# Editing a nanobody against Rpo6

The target is DNA-directed RNA polymerase subunit Rpo6 from Thermoprotei.

Target sequence: MKDNIISHIKKAEVRYGPLRLTRYEKARIIAARALQLDLGAIPLIDVSKLPKDPVEIAKEELRSGVLPFTLIRRLPNGNEEMIPVAKLIELEKKLFGFVEF

Starting nanobody, numbered sequentially along the chain: QVQLVETGGGSVQAGDSLTLSCAASERISSFDRMGWYRQVPGKEREPVAALDRNGGVINYADSVEGRFTISRDNAKNTMYLRMSSLKPEDTAVYYCAAIIDLGGGIGIIYWGQGTQVTVSS

Predicted structure:
């Protein structure tokens, strides 16, 4: 049952890479977003109950699926796949029930 | 937040020329790559042309090579796509893209809102 869903996603939405952000990808995205926040970017979530730590805010933005980034995955053969970060977060929640960090 | 604004789209006839512009909210020399993509309804967005960090052309799509020219003007903080000898097959929404490399074979793309180009036969 999950195999048919995964095959369809691989064919239509995420062809070459894993169906969720890797820990490496999450770390790099969080670092890039934390820098934007540190430089004055407005958070995309309610931060009233969060620490005033750009890294923690960026992490929660990523978990919440609100970041407007599109991820490029460059394969060794030169092919590139572009996937919205929010889509990968959505898929991770659907397939695994939570976002792992 | 990186903001990209495309202008210059419109309706033209086959054989005509059109120049698209993409104005960026941040210095375009700070991006690792910039480029143009296009999308026909019901299909995936496809690359058209790309520049590297130094403004050198990385590539053109086979379907546009020889007809389209990508360039940039750092002083105006603007990237351009000069499209000549337009064909009905070039009809699409054209998107400006700015790319930051994150290392390890991954990167992030920022997109503009898109501008429609329609080429009538």
């Amino acid at each position: 049952m999950k195999d048919n869903i995964i095959s369809h996603i691989k064919k239509a939405e995420v062809r070459y890479g894993p169906l969720r952000l890797t820990r490496y990808e999450k770390a790099r995205i969080i670092a890039a977003r934390a820098l934007q926040l540190d430089l004055g970017a407005i958070p995309l979530i309610d931060v009233s109950k969060l620490p005033k730590d750009p890294v923690e805010i960026a992490k929660e933005e990523l978990r919440s699926g609100v970041l407007p980034f599109t991820l490029i995955r460059r394969l060794p053969n030169g092919n590139e796949e572009m996937i919205p970060v929010a889509k990968l977060i959505e898929l991770e929640k659907k397939l695994f029930g939570f976002v792992e960090f | 937040q990186v903001q990209l604004v495309e202008t210059g789209g419109g309706s033209v006839q086959a054989g005509d020329s059109l120049t698209l512009s993409c104005a960026a909210s941040e210095r375009i020399s700070s991006f690792d790559r910039m480029g143009w993509y296009r999308q026909v309804p019901g299909k995936e967005r496809e690359p058209v042309a790309a520049l590297d960090r130094n403004g050198g052309v990385i590539n053109y799509a086979d379907s546009v090579e020889g007809r389209f020219t990508i360039s940039r003007d750092n002083a105006k903080n603007t990237m351009y796509l000069r499209m000549s000898s337009l064909k009905p097959e070039d009809t699409a929404v054209y998107y400006c893209a700015a790319i930051i490399d994150l290392g390890g074979g991954i990167g992030i793309i920022y997109w503009g809102q898109g501008t429609q180009v329609t080429v009538s036969s």

Every structure and binding outcome described here was computed, and none was measured.

## Design 1: I106F

I106F scored about level with the starting nanobody, which remained the baseline. In the binder's CDR3, Ile106 lay against the target's helical residues Tyr24, Glu25 and Arg28. Phenylalanine kept these neighbors and also reached Leu71 and Arg73 on a target strand. The site evidently had room for a ring, but the wider contact brought no predicted gain.

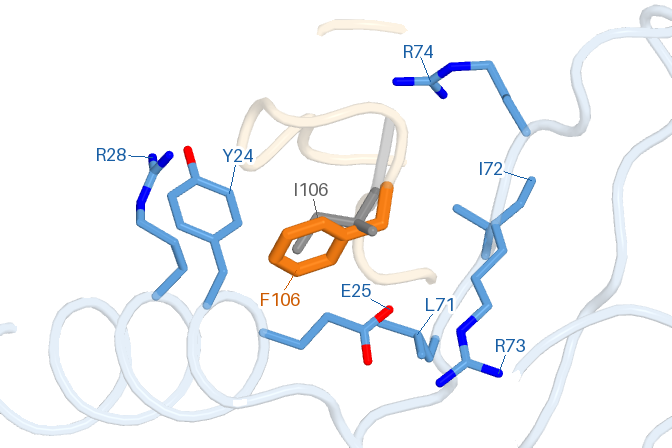
I106F near target Tyr24, Glu25, Arg28, Leu71 and Arg73, with the old side chain gray, the new one orange and target residues blue. Dashes in these pictures mark polar contacts in a single prediction; some don't hold up in repeat predictions, and the text doesn't count them.

## Design 2: I99V

The predicted effect of I99V was neutral, and the baseline stood. Both isoleucine and valine at this CDR3 position rested on the target's Ile72. Valine is one carbon smaller but similarly branched and nonpolar, which was apparently enough.

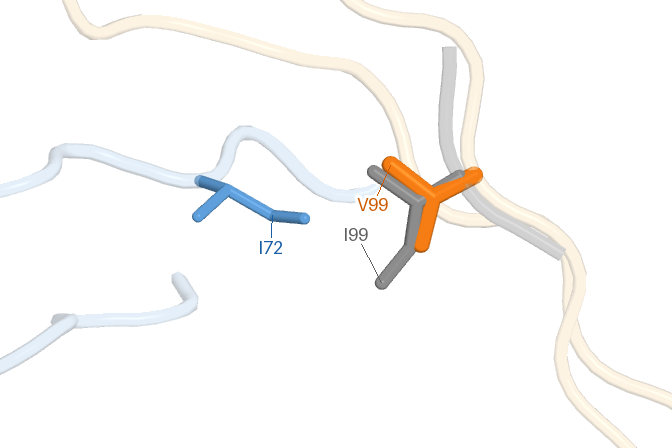
I99V beside target Ile72.

## Design 3: G107I

G107I left predicted affinity essentially unchanged and was not kept. The backbone of CDR3 Gly107 had hydrogen-bonded to that of target Ile72. Ile107 paired with Thr70 instead and packed against Thr70, Ile72 and Met82. The nanobody had adopted a different pose, so the similar score did not show that isoleucine fitted the original one.

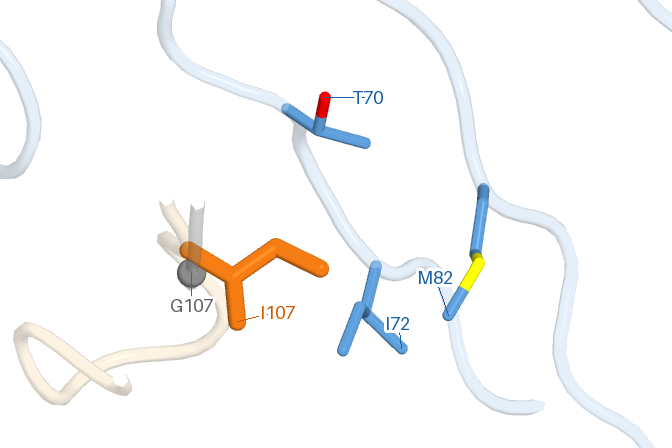
G107I with target Thr70, Ile72 and Met82, the old binder superimposed on the new pose.

## Design 4: I109Y

I109Y made a far poorer predicted binder and was discarded. Ile109, in CDR3, had formed a backbone hydrogen bond with target Thr70 while its side chain sat among Thr70, Ile72 and Met82. With tyrosine, the complex could not be modelled reliably. A long, rigid ring may have been too much for this space.

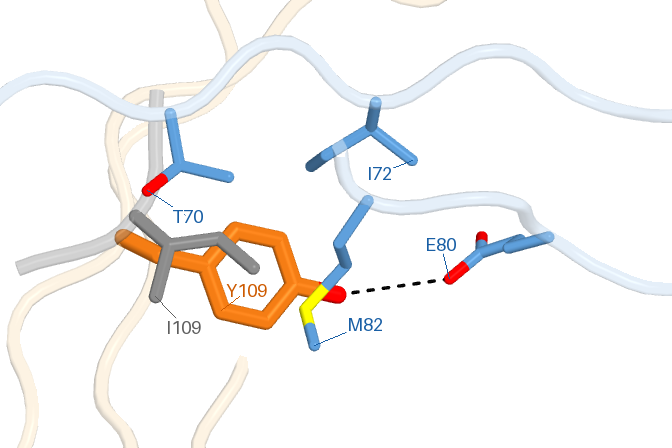
I109Y with target Thr70, Ile72, Glu80 and Met82.

## Design 5: I108D

I108D was computed to be unfavorable, so the baseline stayed. Like the isoleucine it replaced in CDR3, aspartate touched Phe69 in a target loop, but the pose shifted. Binder Ile99 left target Ile72, which binder Arg33 now touched, and binder Leu102 lost its backbone hydrogen bond to target Arg28. A carboxylate probably suited the nonpolar face of Phe69 poorly.

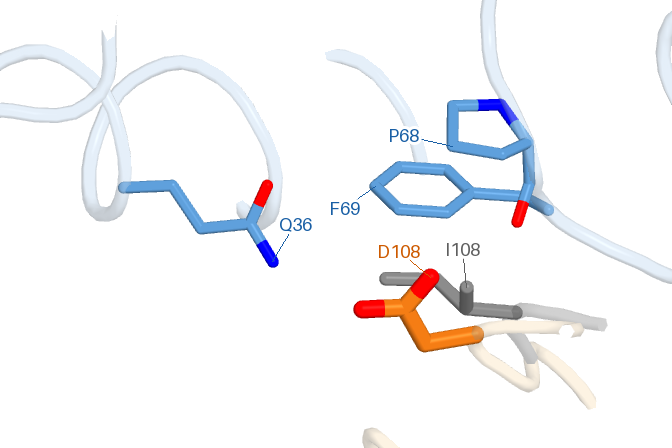
I108D near target Gln36, Pro68 and Phe69, with the old binder overlaid on the new pose.

## Design 6: D101S

D101S scored below the baseline and was dropped. Asp101 in CDR3 had only grazed target Arg74, and serine made no consistent contact. Other interactions disappeared too, including those of binder Tyr37 with target Met82 and binder Ile106 with target Glu25. Even without close contact, a negative charge near Arg74 may have helped position the loop.

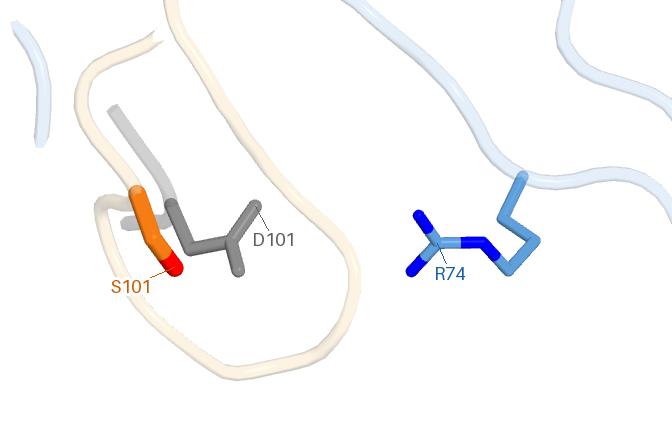
D101S near target Arg74.

## Design 7: G103K

The edit G103K was expected to reduce affinity and was not retained. Gly103 in CDR3 had brushed target Tyr24 and Arg28. Lys103 made a backbone hydrogen bond to Tyr24, while a framework salt bridge from binder Glu44 to target Arg15 was lost. Placing a positive charge near Arg28, or giving up glycine's flexibility, could have outweighed the new bond.

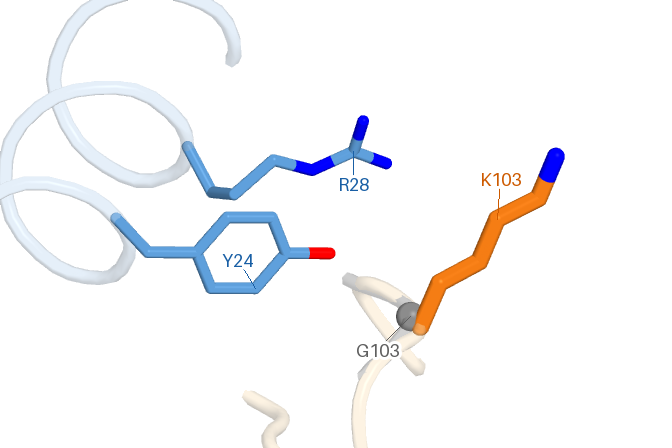
G103K beside target Tyr24 and Arg28.

## Design 8: R33H

With R33H the predicted effect was negative, and the baseline was unchanged. The binder's Arg33, in CDR1, had formed a salt bridge with target Glu80 despite lying near the like-charged target Arg74. The histidine design gave no trustworthy pose. Shorter and mostly uncharged, histidine was probably unable to replace that ion pair.

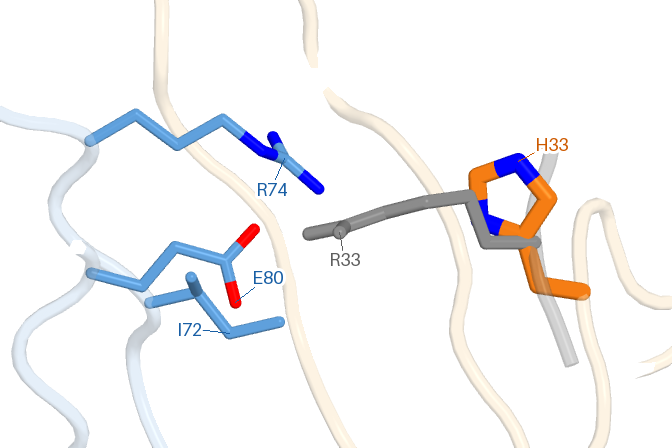
R33H with target Ile72, Arg74 and Glu80.

## Design 9: G107P

G107P scored far below the baseline and was set aside. The binder's Gly107 had paired backbone to backbone with target Ile72, whereas the proline design could not be placed with confidence. Proline lacks an amide hydrogen and restricts the backbone, and either property could have disrupted pairing along the strand.

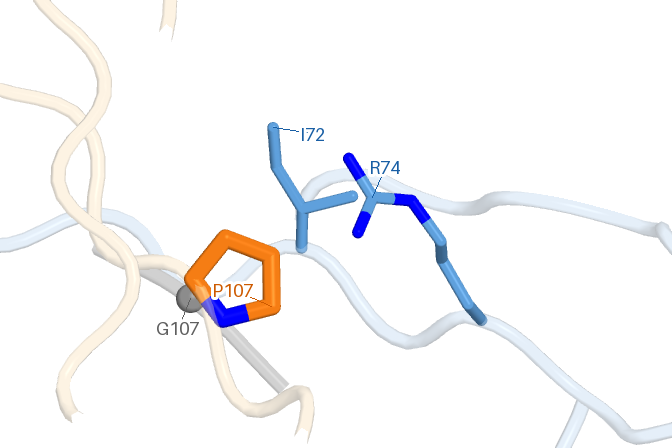
G107P beside target Ile72 and Arg74.

## Design 10: G104I

G104I gave a poorer predicted binder and was not adopted. Glycine and isoleucine at this CDR3 position both made only glancing contact with target Tyr24, so the contacts did not explain the decline. One possibility is that this glycine-rich stretch needed a bend that isoleucine resisted.

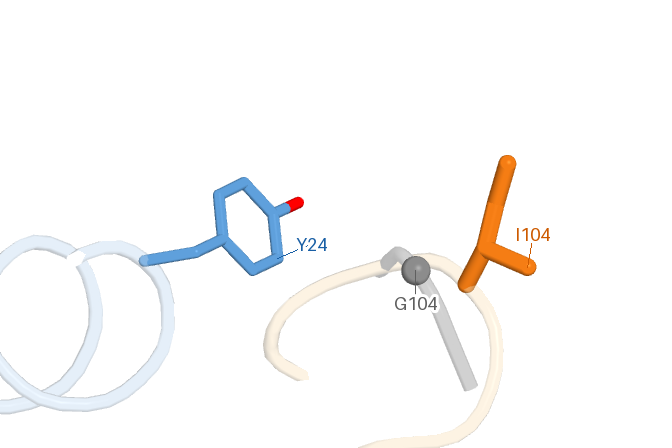
G104I near target Tyr24.

## Design 11: I108L

I108L was expected to enhance affinity and became the baseline. The binder's Ile108 had packed against target Phe69, and leucine extended that contact to the helical Ile29 and the strand residue Leu71. Branching farther from the backbone probably let it reach more of this hydrophobic patch, consistent with the setback from aspartate here. The salt bridge between binder Glu44 and target Arg15 vanished, suggesting that it was dispensable.

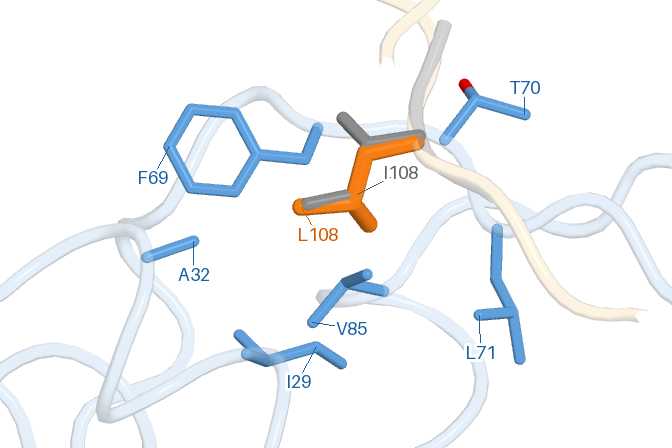
I108L among target Ile29, Ala32, Phe69, Leu71 and Val85.

## Design 12: I109R

Against the new baseline, I109R was computed to be unfavorable and was dropped. Binder Arg109 kept the backbone bond to target Thr70 and the contact with Ile72, but no longer packed on Thr70 or Met82. The pose moved, bringing some new contacts but separating binder Arg33 from target Glu80 and binder Tyr37 from Met82. Like tyrosine, arginine seemed a poor match for a site suited to a compact, nonpolar side chain.

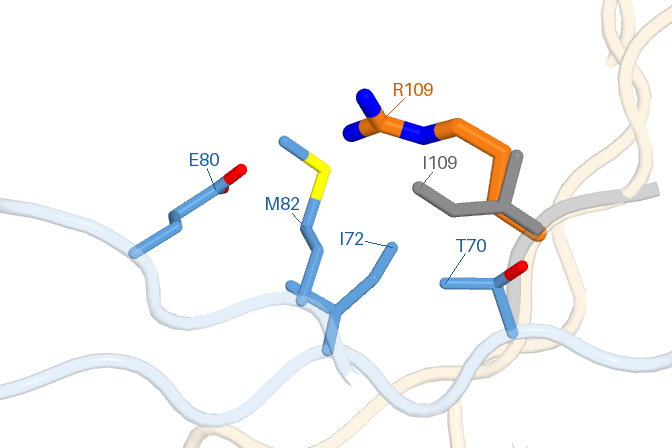
I109R with target Thr70, Ile72, Glu80 and Met82.

## Design 13: I100E

The predicted effect of I100E was positive, making I100E/I108L the baseline. Ile100 in CDR3 had no persistent target contact, and glutamate only skimmed target Ala32. The clearer change was next door, where binder Asp101 formed a salt bridge with target Arg74. The benefit may have been indirect, through a repositioned loop or added negative charge facing an arginine-rich surface.

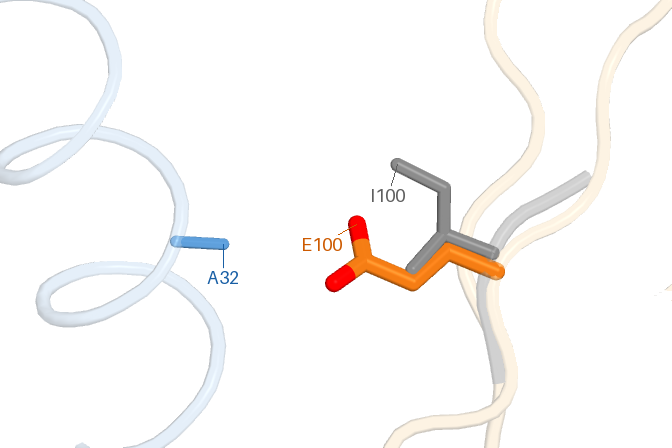
I100E near target Ala32.

## Design 14: I109L

I109L scored below the baseline, so isoleucine stayed. Leucine preserved the backbone bond to target Thr70 and the packing with Thr70, Ile72 and Met82, but the neighboring binder Leu108 lost touch with target Leu71. Since even this isomer fell short, shape appeared to matter as well as hydrophobicity. Isoleucine branches next to the backbone, which tends to favor the extended form used in strand pairing.

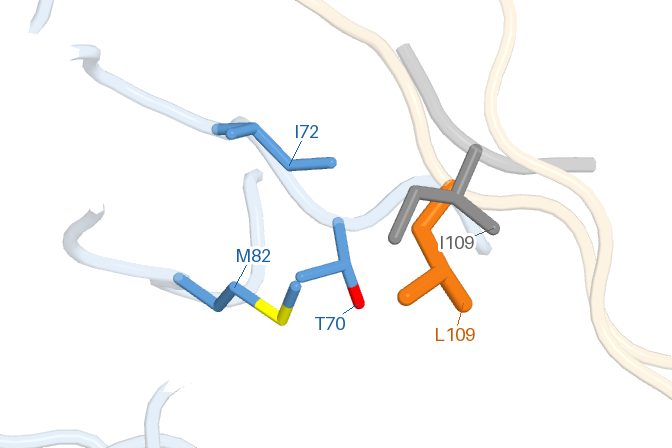
I109L against target Thr70, Ile72 and Met82.

## Design 15: I106N

I106N was expected to reduce affinity sharply and was discarded. In this baseline, binder Ile106 packed against target Tyr24 and Glu25. Asparagine exchanged that packing for a hydrogen bond to Glu25. Binder Asp101 traded its salt bridge with target Arg74 for a backbone bond to Arg28, and binder Leu108 left target Leu71. The polar contact apparently could not make up for the lost nonpolar bulk.

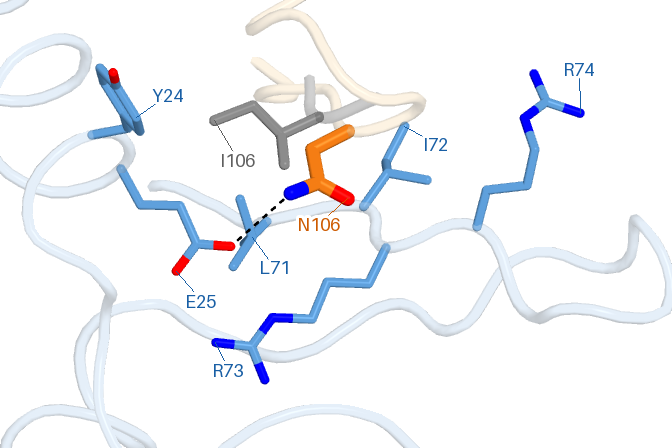
I106N among target Tyr24, Glu25, Leu71 and Arg73.

## Design 16: I106A

I106A was also a much poorer predicted binder and was not kept. Where the binder's isoleucine had pressed on target Tyr24 and Glu25, alanine only lightly touched Glu25 and the strand from Leu71 to Arg73. Binder Leu108 again lost target Leu71. Together with the phenylalanine and asparagine results, this suggested that position 106 needed a side chain both sizeable and hydrophobic.

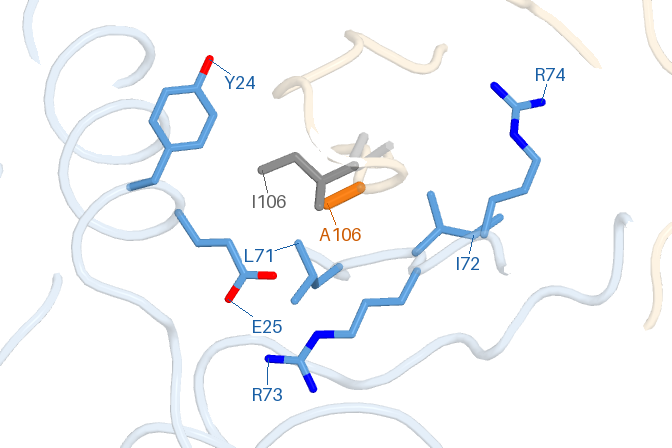
I106A with target Tyr24, Glu25, Leu71, Ile72 and Arg73.

## Design 17: Y110A

Y110A was computed to be strongly unfavorable, and the baseline held. Tyr110 in CDR3 had rested against target Phe69, whereas alanine had no lasting contact with the target. Binder Ile99 also came away from target Ile72. The aromatic ring probably both covered Phe69 and steadied the surrounding loop.

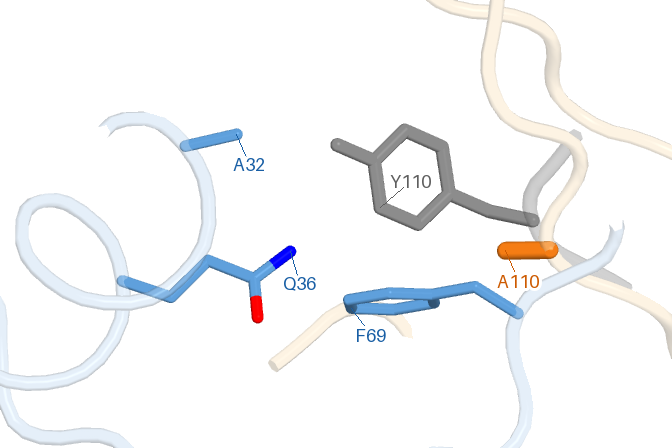
Y110A near target Ala32, Gln36 and Phe69.

## Design 18: G107D

G107D had a negative predicted effect and was not carried forward. Binder Asp107 retained glycine's backbone bond to target Ile72, packed on that residue and formed a salt bridge with Arg74. However, the bridges from binder Asp101 to Arg74 and from binder Arg33 to target Glu80 were lost, as was binder Ile99's contact with Ile72. The new charge may have competed with existing pairs instead of adding to them.

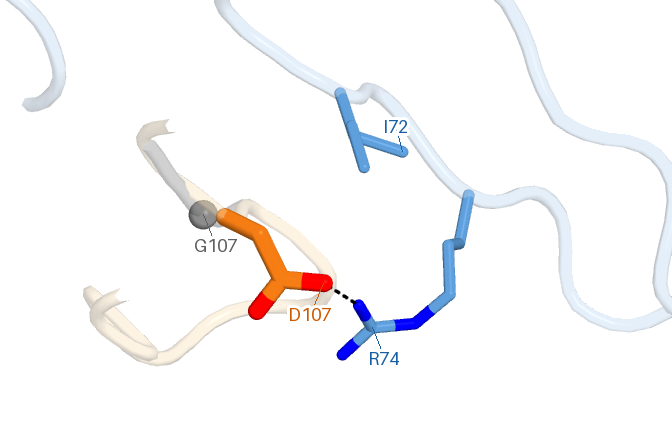
G107D beside target Ile72 and Arg74.

## Design 19: G107F

G107F scored above the baseline and replaced it. Binder Phe107 kept the backbone bond to target Ile72 and added packing against Ile72 and Arg74. An aromatic ring can lie on both an aliphatic side chain and an arginine, which may explain the gain. It did so without aspartate's charge, proline's backbone constraint or the different pose seen with isoleucine. The improvement came even though binder Asp101 lost its bridge to Arg74 and binder Leu108 lost target Leu71.

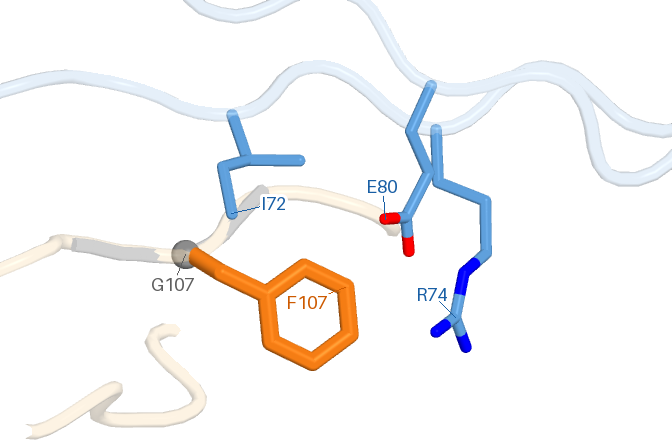
G107F with target Ile72, Arg74 and Glu80.

## The resulting nanobody

The best design carried I100E/G107F/I108L, all in CDR3. It was a far better predicted binder than the starting nanobody, and its interface was modelled with confidence.

Final sequence: QVQLVETGGGSVQAGDSLTLSCAASERISSFDRMGWYRQVPGKEREPVAALDRNGGVINYADSVEGRFTISRDNAKNTMYLRMSSLKPEDTAVYYCAAIEDLGGGIFLIYWGQGTQVTVSS

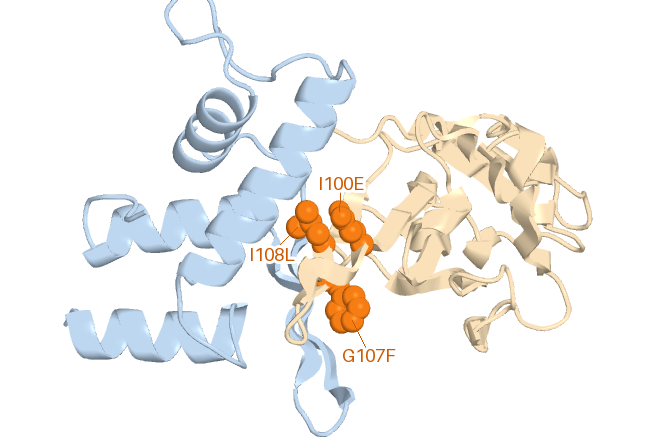
The final complex, with the target pale blue, the binder pale orange and the side chains that differ from the start as orange spheres.

## What the predictions favor against Rpo6

The predictions favored a CDR3 running along the target's strand, with the backbones of binder residues 105, 107 and 109 bonded to target Arg74, Ile72 and Thr70, respectively. On the binder, they preferred phenylalanine at 107 to cover target Ile72 and Arg74, and isoleucine at 109 to fit among target Thr70, Ile72 and Met82. Isoleucine or valine served at 99, and framework Tyr37 and Trp111, which were never edited, packed on target Met82.

Toward the target's helix and Phe69, the models favored a large hydrophobic residue at binder position 106, leucine at 108 and tyrosine at 110. Charge was useful in particular places: binder Arg33 opposite target Glu80, and acidic residues at binder positions 100 and 101, although neither acid held a salt bridge to the target in the final model.

The predictions argued against proline at 107, aspartate at 107 or 108, small or polar residues at 106, and removing the ring at 110. They also disfavored every replacement tried for binder Gly103, Gly104 and Ile109. A new hydrogen bond or salt bridge was no guarantee of better predicted affinity, especially when it came at the expense of existing packing.